A methionine on one of the target's helices lay amid the binding site, beside a nonpolar patch bordered by charged residues. The target was an antibiotic biosynthesis monooxygenase from Hyphomicrobiales, and the binder was a 63-residue minibinder that engaged it mainly through its first helix.

Target sequence: MAIKVVVQFKALKDRQEAFEAIMHSVSADLPGVSGCQGVEVLKDLDDACRFTLVESWENEAIHKAHIDGLIADGTWAMISGHLAEDPVSGYFQTL

Starting design: SKEEEKAMILRRARFFFVVLGAYYEVDLKKAKSEKDKKEILKKFEKEFIEGAEKFLEKLEAVN

Predicted structure:
Amino acid sequence: MAIKVVVQFKALKDRQEAFEAIMHSVSADLPGVSGCQGVEVLKDLDDACRFTLVESWENEAIHKAHIDGLIADGTWAMISGHLAEDPVSGYFQTL
Amino acid sequence: SKEEEKAMILRRARFFFVVLGAYYEVDLKKAKSEKDKKEILKKFEKEFIEGAEKFLEKLEAVN
């Protein structure tokens, strides 16, 4: 059964525009990743530095492997460099 | 298939370089001196080359 991944990011104020550009790239690219079934990238209406991603994946293991790949190639470290806070994330089942 | 694996590696490489460019673009805009700008560009060059080598190695491993 497919699962949802909900991730919340808060970008540094002086990197907000750069991070938003990265979020546009995620919206365009993530649906093409093996095992990803879609993504909605949401920008908070009150805080331009806050973003929420609602991702659909075939299962938790495939999403973890995707994240492990981003960590291994250094991408995750570069994404984290834009953030004011550690991301908050979780795995969910649609009711 | 081997073609699908290569396509995935290329897609991940594209995302990596988008993120890398975004990071250093901000540092470069914020830099106050030519010395700082040169240091920023050296760091970008090093990480660009290292990233390229990693993704090329992954592509070679599929063959």
């Amino acid at each position: 059964m497919a699962i949802k991944v909900v991730v919340q990011f808060k970008a540094l104020k002086d990197r907000q525009e750069a991070f938003e550009a990265i979020m546009h790239s995620v919206s365009a690219d993530l649906p093409g990743v093996s095992g990803c079934q879609g993504v909605e990238v949401l920008k908070d209406l009150d805080d331009a530095c806050r973003f929420t991603l609602v991702e659909s994946w075939e299962n938790e293991a495939i999403h973890k492997a995707h994240i492990d790949g981003l960590i291994a190639d250094g991408t995750w470290a570069m994404i984290s460099g834009h953030l004011a806070e550690d991301p908050v994330s979780g795995y969910f089942q649609t009711l | 298939s081997k073609e699908e694996e290569k396509a995935m590696i290329l897609r991940r490489a594209r995302f990596f370089f988008v993120v890398l460019g975004a990071y250093y673009e901000v540092d470069l805009k914020k830099a106050k001196s030519e010395k700082d700008k040169k240091e920023i560009l050296k760091k970008f060059e090093k990480e660009f080359i290292e990233g390229a080598e990693k993704f090329l190695e992954k592509l070679e491993a599929v063959n």

All structures and effects on binding came from a computational model and were not measured. Each variant carried one mutation and was compared with the reference, the best design up to that point.

## Variant 1: Y23M

Y23M, in binder helix 1, was predicted to be tolerated, and the starting design remained the reference. Tyrosine had touched target Arg15, Gly81 and His82, with a backbone hydrogen bond to Arg15. Methionine lay against target Met78 and His82, which may have offset the lost contacts.

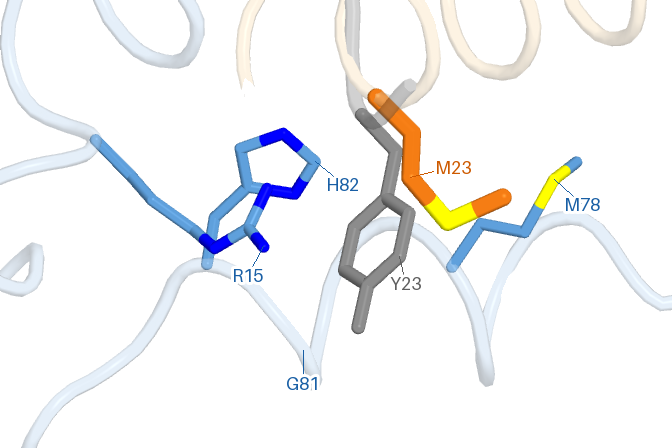
Y23M near target Arg15, Met78 and His82, with the old side chain gray, the new one orange and target residues blue. These views use one predicted model apiece and draw its polar contacts as dashes; a bond that most other predictions lack is treated as absent in the text.

## Variant 2: L20A

The helix 1 mutation L20A left predicted affinity about level and was not kept. Leucine had rested on target Met78, which alanine only grazed, suggesting that bulk was dispensable here.

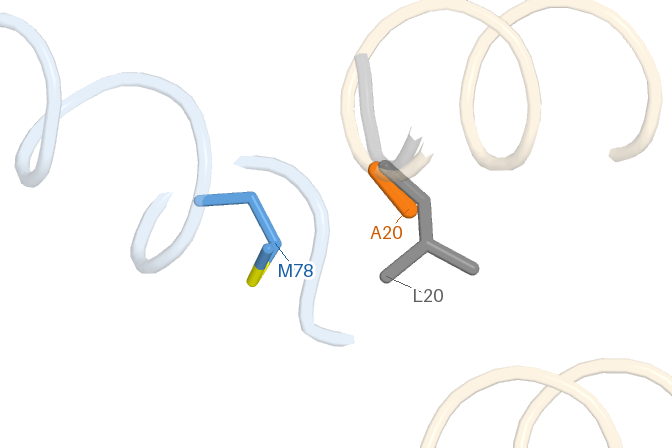
L20A beside target Met78.

## Variant 3: A22I

With A22I in helix 1, predicted affinity rose, and this variant became the reference. Alanine had reached only the target's Ile22, whereas isoleucine also covered target Ala18 and Ala21. Small residues leave room on a helix face, and filling it probably buried more nonpolar surface. The gain came despite lost contacts from binder Phe15 to target Ile22 and binder Phe16 to target Thr75, and the loss of binder Tyr23's backbone hydrogen bond.

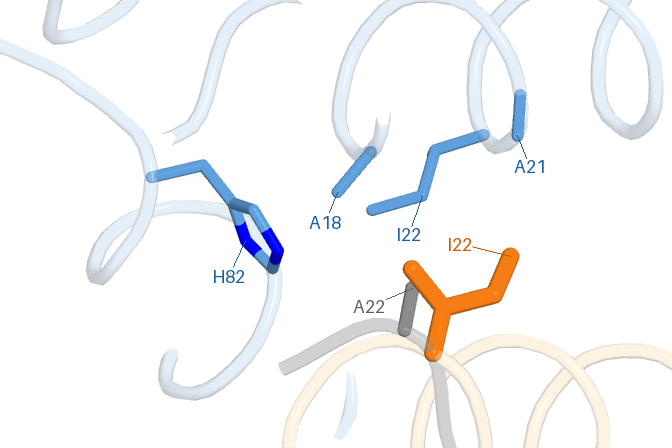
A22I with target Ala18, Ala21 and Ile22.

## Variant 4: F16N

F16N, in helix 1, ranked lower and was discarded. The ring had lain against target Asp73 and Met78, while asparagine formed hydrogen bonds to target Thr75 and the Asp73 backbone. Among other shifts, binder Arg12 gained a hydrogen bond to target His66. These polar interactions apparently could not replace the aromatic packing.

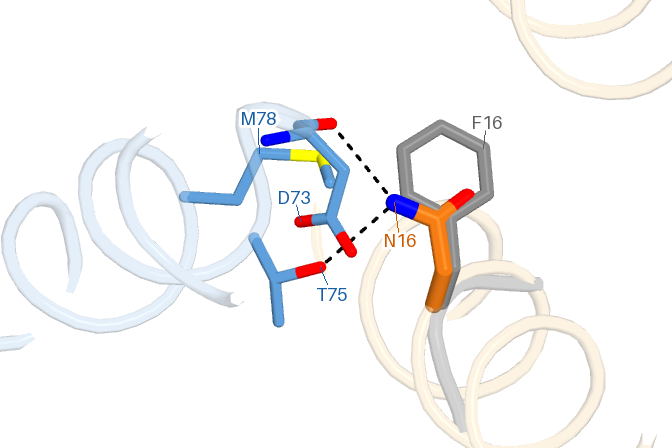
F16N with target Asp73, Thr75 and Met78.

## Variant 5: F15T

F15T, in helix 1, was predicted to be severely damaging and was rejected. Phenylalanine had nestled among target Ser25, Val26, Leu70, Thr75 and Ile79. Threonine exchanged all of this for a hydrogen bond to target Asp29, probably leaving a largely hydrophobic pocket unfilled.

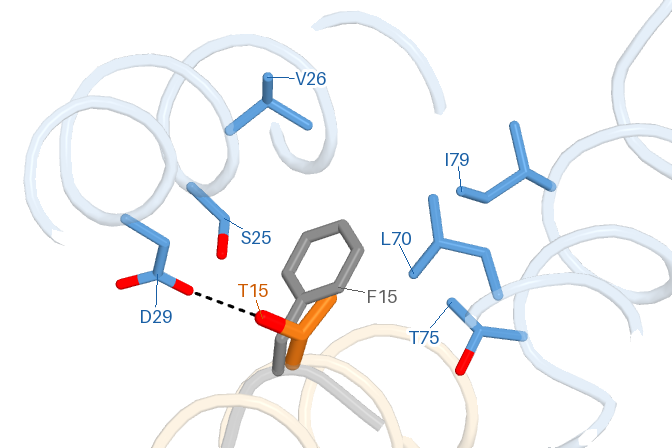
F15T among target Ser25, Val26, Asp29, Leu70, Thr75 and Ile79.

## Variant 6: L20S

Predicted affinity fell sharply with L20S in helix 1, so the reference stood. Serine still touched target Met78, as leucine had, and the contacts did not explain the fall. Since alanine was tolerated, serine's polarity or weaker helix preference was a likelier cause than its size.

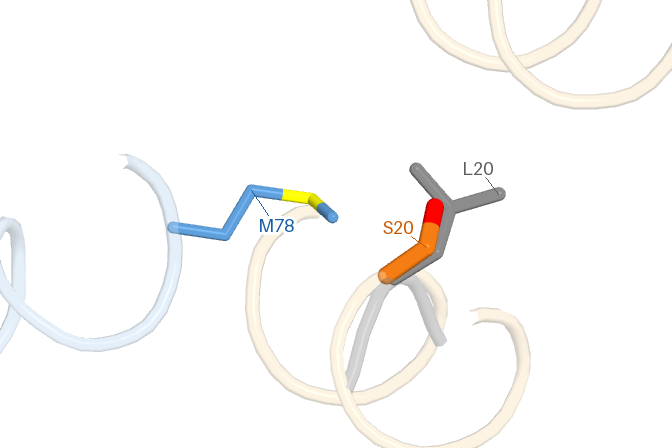
L20S beside target Met78.

## Variant 7: M8L

M8L, early in helix 1, ranked lower and was dropped. Methionine had only brushed the target's loop at Gly32 and Ser34, and leucine made fuller contact with Ser34. The contacts offered no clear reason for the decline.

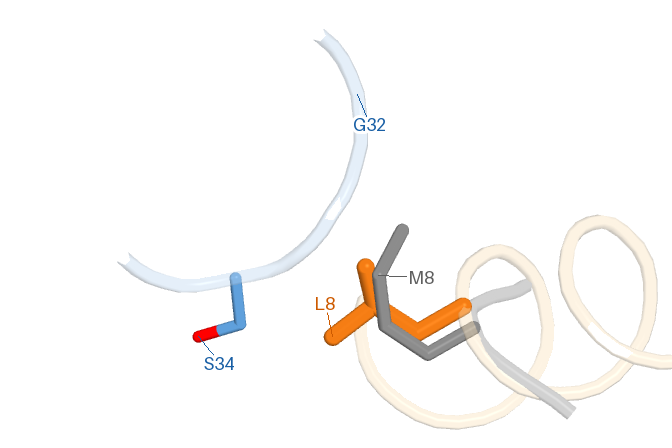
M8L near target Gly32 and Ser34.

## Variant 8: V26W

V26W, late in helix 1, was predicted to be damaging and was not retained. Valine had touched target Arg15, whereas tryptophan lay on target Glu17 and Ala18. Binder Val19 also lost contact with target Ile79, so the bulky ring may have disturbed the fit at the centre of the interface.

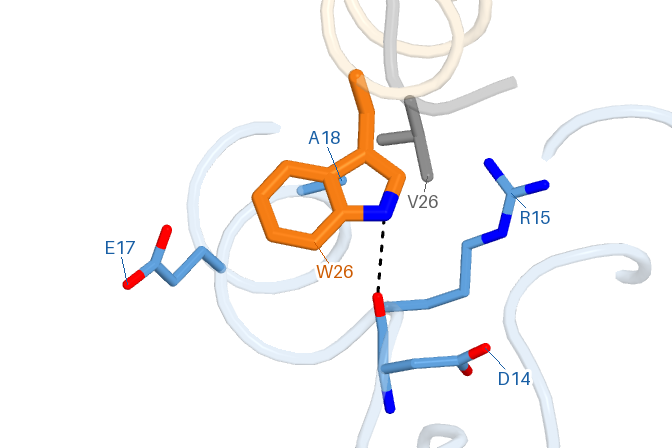
V26W with target Arg15, Glu17 and Ala18.

## Variant 9: Y23Q

Y23Q, in helix 1, ranked alongside the reference and did not replace it. Glutamine kept tyrosine's contacts with target Met78 and His82 but not Arg15. Binder Arg11, Phe16 and Val26 gained contacts without net benefit. As with methionine, the ring appeared unnecessary at this position.

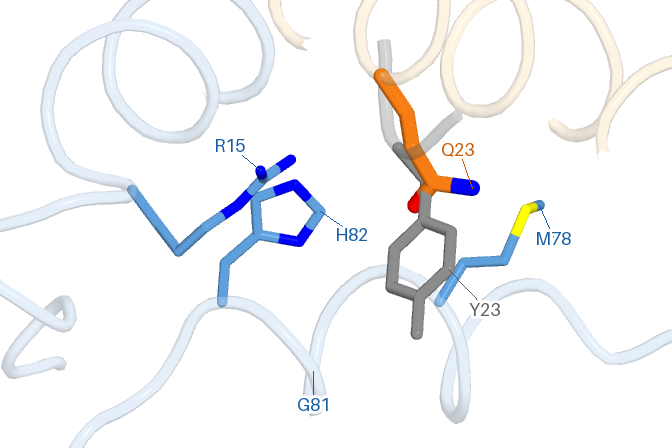
Y23Q with target Arg15, Met78 and His82.

## Variant 10: V19A

The helix 1 mutation V19A ranked far lower and was rejected. Valine had fitted among target Ile22, Thr75, Met78 and Ile79, and with alanine the binder could not be placed reliably. The branched side chain probably supplied central hydrophobic packing that a lone methyl group could not.

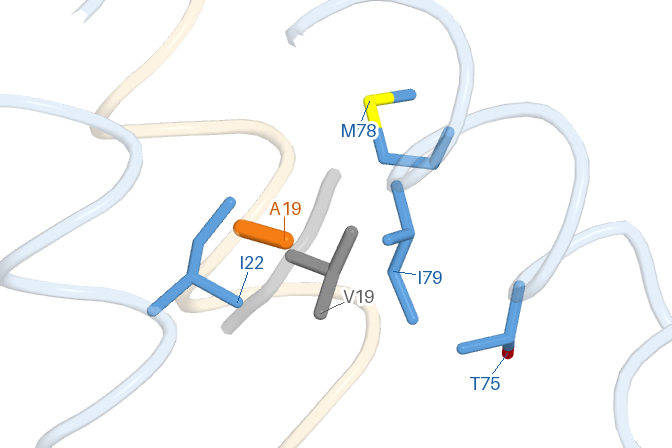
V19A with target Ile22, Thr75, Met78 and Ile79.

## Variant 11: I22V

Predicted affinity fell with I22V in binder helix 1, and isoleucine stayed. Valine retained contact with target Ala18 and Ile22 but no longer reached Ala21, suggesting that isoleucine's extra carbon mattered. Elsewhere, binder Phe15 regained target Ile22, while binder Phe55 lost target Asp73.

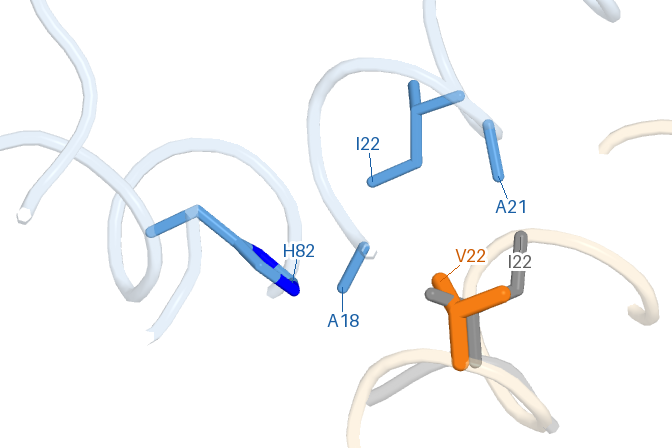
I22V facing target Ala18, Ala21 and Ile22.

## Variant 12: Y23S

Y23S, in helix 1, was predicted to be advantageous and joined A22I in the reference. Tyrosine's packing against target Arg15, Met78 and His82 gave way to a hydrogen bond with His82. Binder Arg11 also bonded to the target's Gly32 backbone, and binder Phe16 regained target Thr75. Both side effects had accompanied the neutral Y23Q, so the pairing of a small polar residue with histidine was the likelier source of the gain.

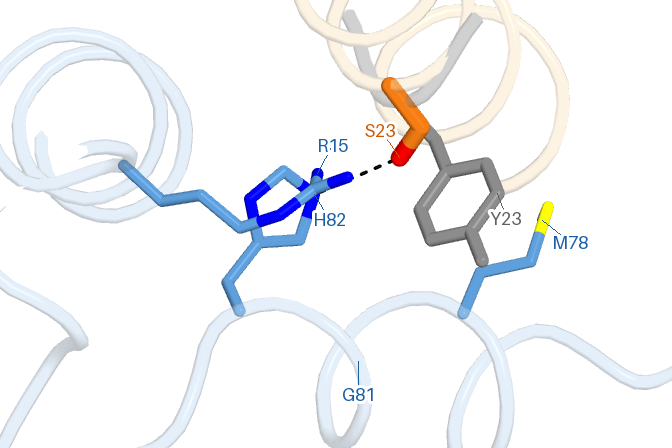
Y23S with target Arg15, Met78 and His82.

## Variant 13: I22F

I22F, in binder helix 1, made little difference to predicted affinity and was not adopted. Phenylalanine lost target Ala18 but kept target Ala21 and Ile22. Reaching Ala21 distinguished isoleucine and phenylalanine from alanine and valine, and may have been the important feature.

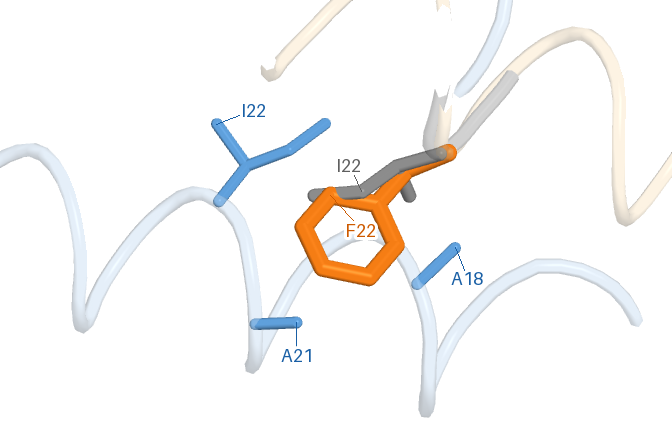
I22F facing target Ala18, Ala21 and Ile22.

## Variant 14: K54M

In helix 2, K54M was predicted to be tolerated, leaving the reference unchanged. Lysine had skimmed target Ala72 and Asp73. Methionine settled against Asp73, while binder Phe16 lost target Thr75; these changes may have been minor or may have cancelled.

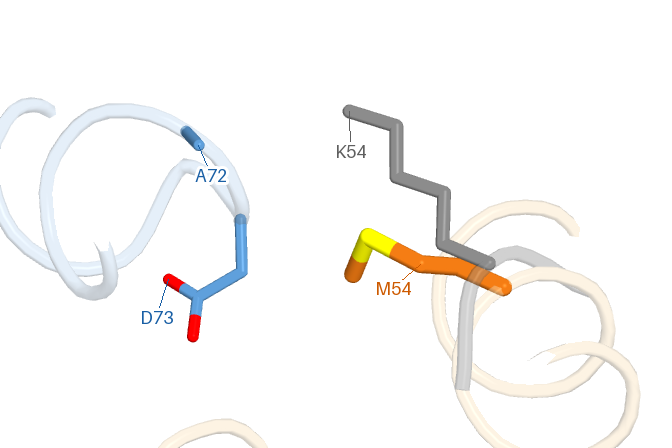
K54M near target Ala72 and Asp73.

## Variant 15: F16L

Predicted affinity fell steeply with F16L in helix 1, and it was discarded. Phenylalanine had spanned target Asp73, Thr75 and Met78, but leucine reached only Thr75. Taken with the asparagine result, this suggested that the position needed the breadth of a ring, beyond hydrophobicity alone.

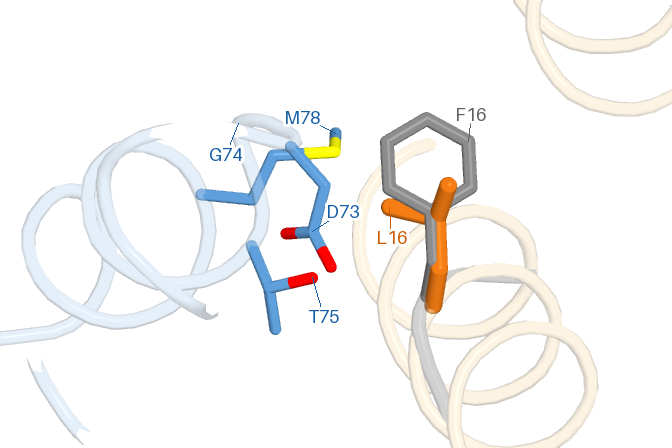
F16L with target Asp73, Thr75 and Met78.

## Variant 16: K30L

K30L, toward the end of helix 1, ranked higher and was carried forward with A22I and Y23S. Lysine had formed a salt bridge with target Asp14 but also sat near the positive charge of target Arg15. Leucine lay against both residues. Relief of repulsion, together with the new packing, plausibly outweighed the lost salt bridge.

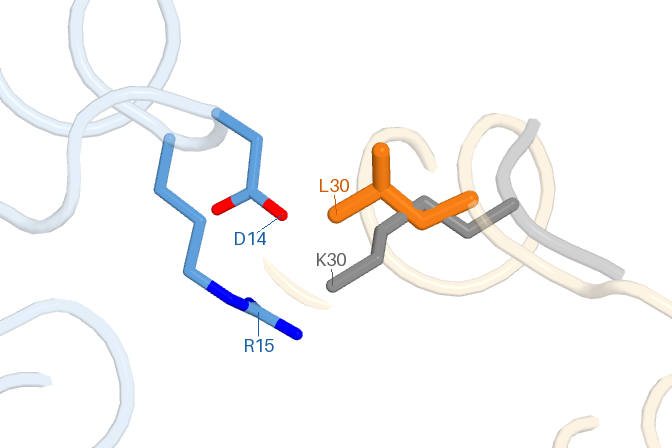
K30L beside target Asp14 and Arg15.

## Variant 17: L20P

L20P was predicted to be strongly damaging and was rejected. Leucine had contacted target Met78 from within helix 1, but the proline variant yielded no dependable binding arrangement. Proline lacks the backbone amide hydrogen used in helical bonding and probably distorted the helix.

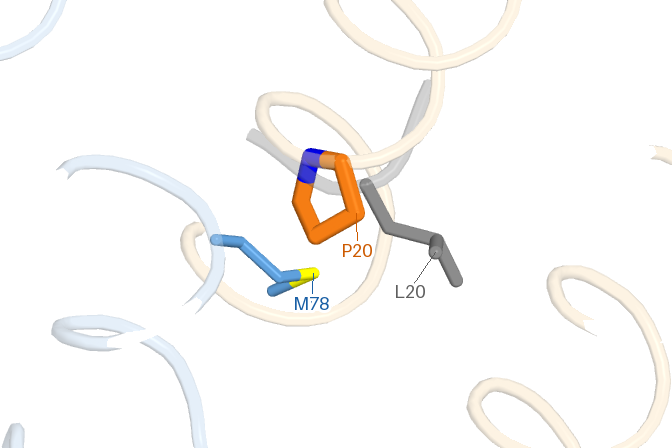
L20P laid onto the earlier design's pose, beside target Met78.

## Variant 18: F16Y

F16Y, in helix 1, ranked about level with the reference and was not kept. Tyrosine preserved phenylalanine's contacts with target Asp73, Thr75 and Met78, consistent with a preference for an aromatic ring and room for a hydroxyl.

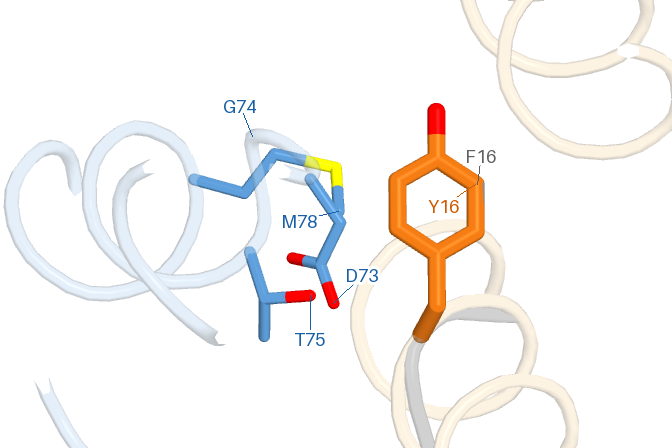
F16Y with target Asp73, Thr75 and Met78.

## The final design and the target's preferences

The best design combined A22I, Y23S and K30L. It ranked far higher than the starting design, and its interface was predicted with confidence.

Final design: SKEEEKAMILRRARFFFVVLGISYEVDLKLAKSEKDKKEILKKFEKEFIEGAEKFLEKLEAVN

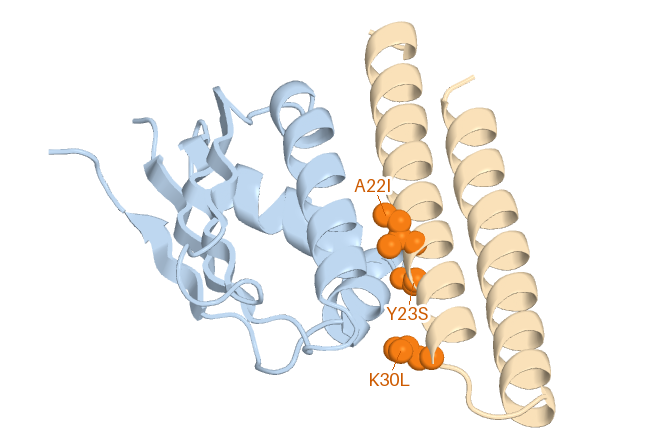
The final complex, with the target pale blue, the binder pale orange and the side chains changed by A22I, Y23S and K30L as orange spheres.

The predictions favored an intact helix with a hydrophobic centre: binder Phe15 in the pocket around target Val26, Leu70 and Ile79, binder Val19 between target Ile22 and Met78, and phenylalanine or tyrosine at binder position 16. Around that centre, they favored isoleucine or phenylalanine at position 22 to reach target Ala21, serine at 23 to bond with target His82, and leucine over lysine at 30, where the target presented opposite charges side by side. Position 20 accepted leucine or alanine, both nonpolar and suited to helices. Salt bridges from binder Arg14 to target Asp29 and binder Asp27 to target Arg15 were present in the final design, but their contribution was untested.

The predictions weighed most heavily against threonine at binder position 15, leucine at 16, alanine at 19, and serine or proline at 20. They also disfavored leucine at 8, asparagine at 16, valine at 22 and tryptophan at 26. At the aromatic positions 15 and 16, they favored keeping broad packing over trading it for hydrogen bonds.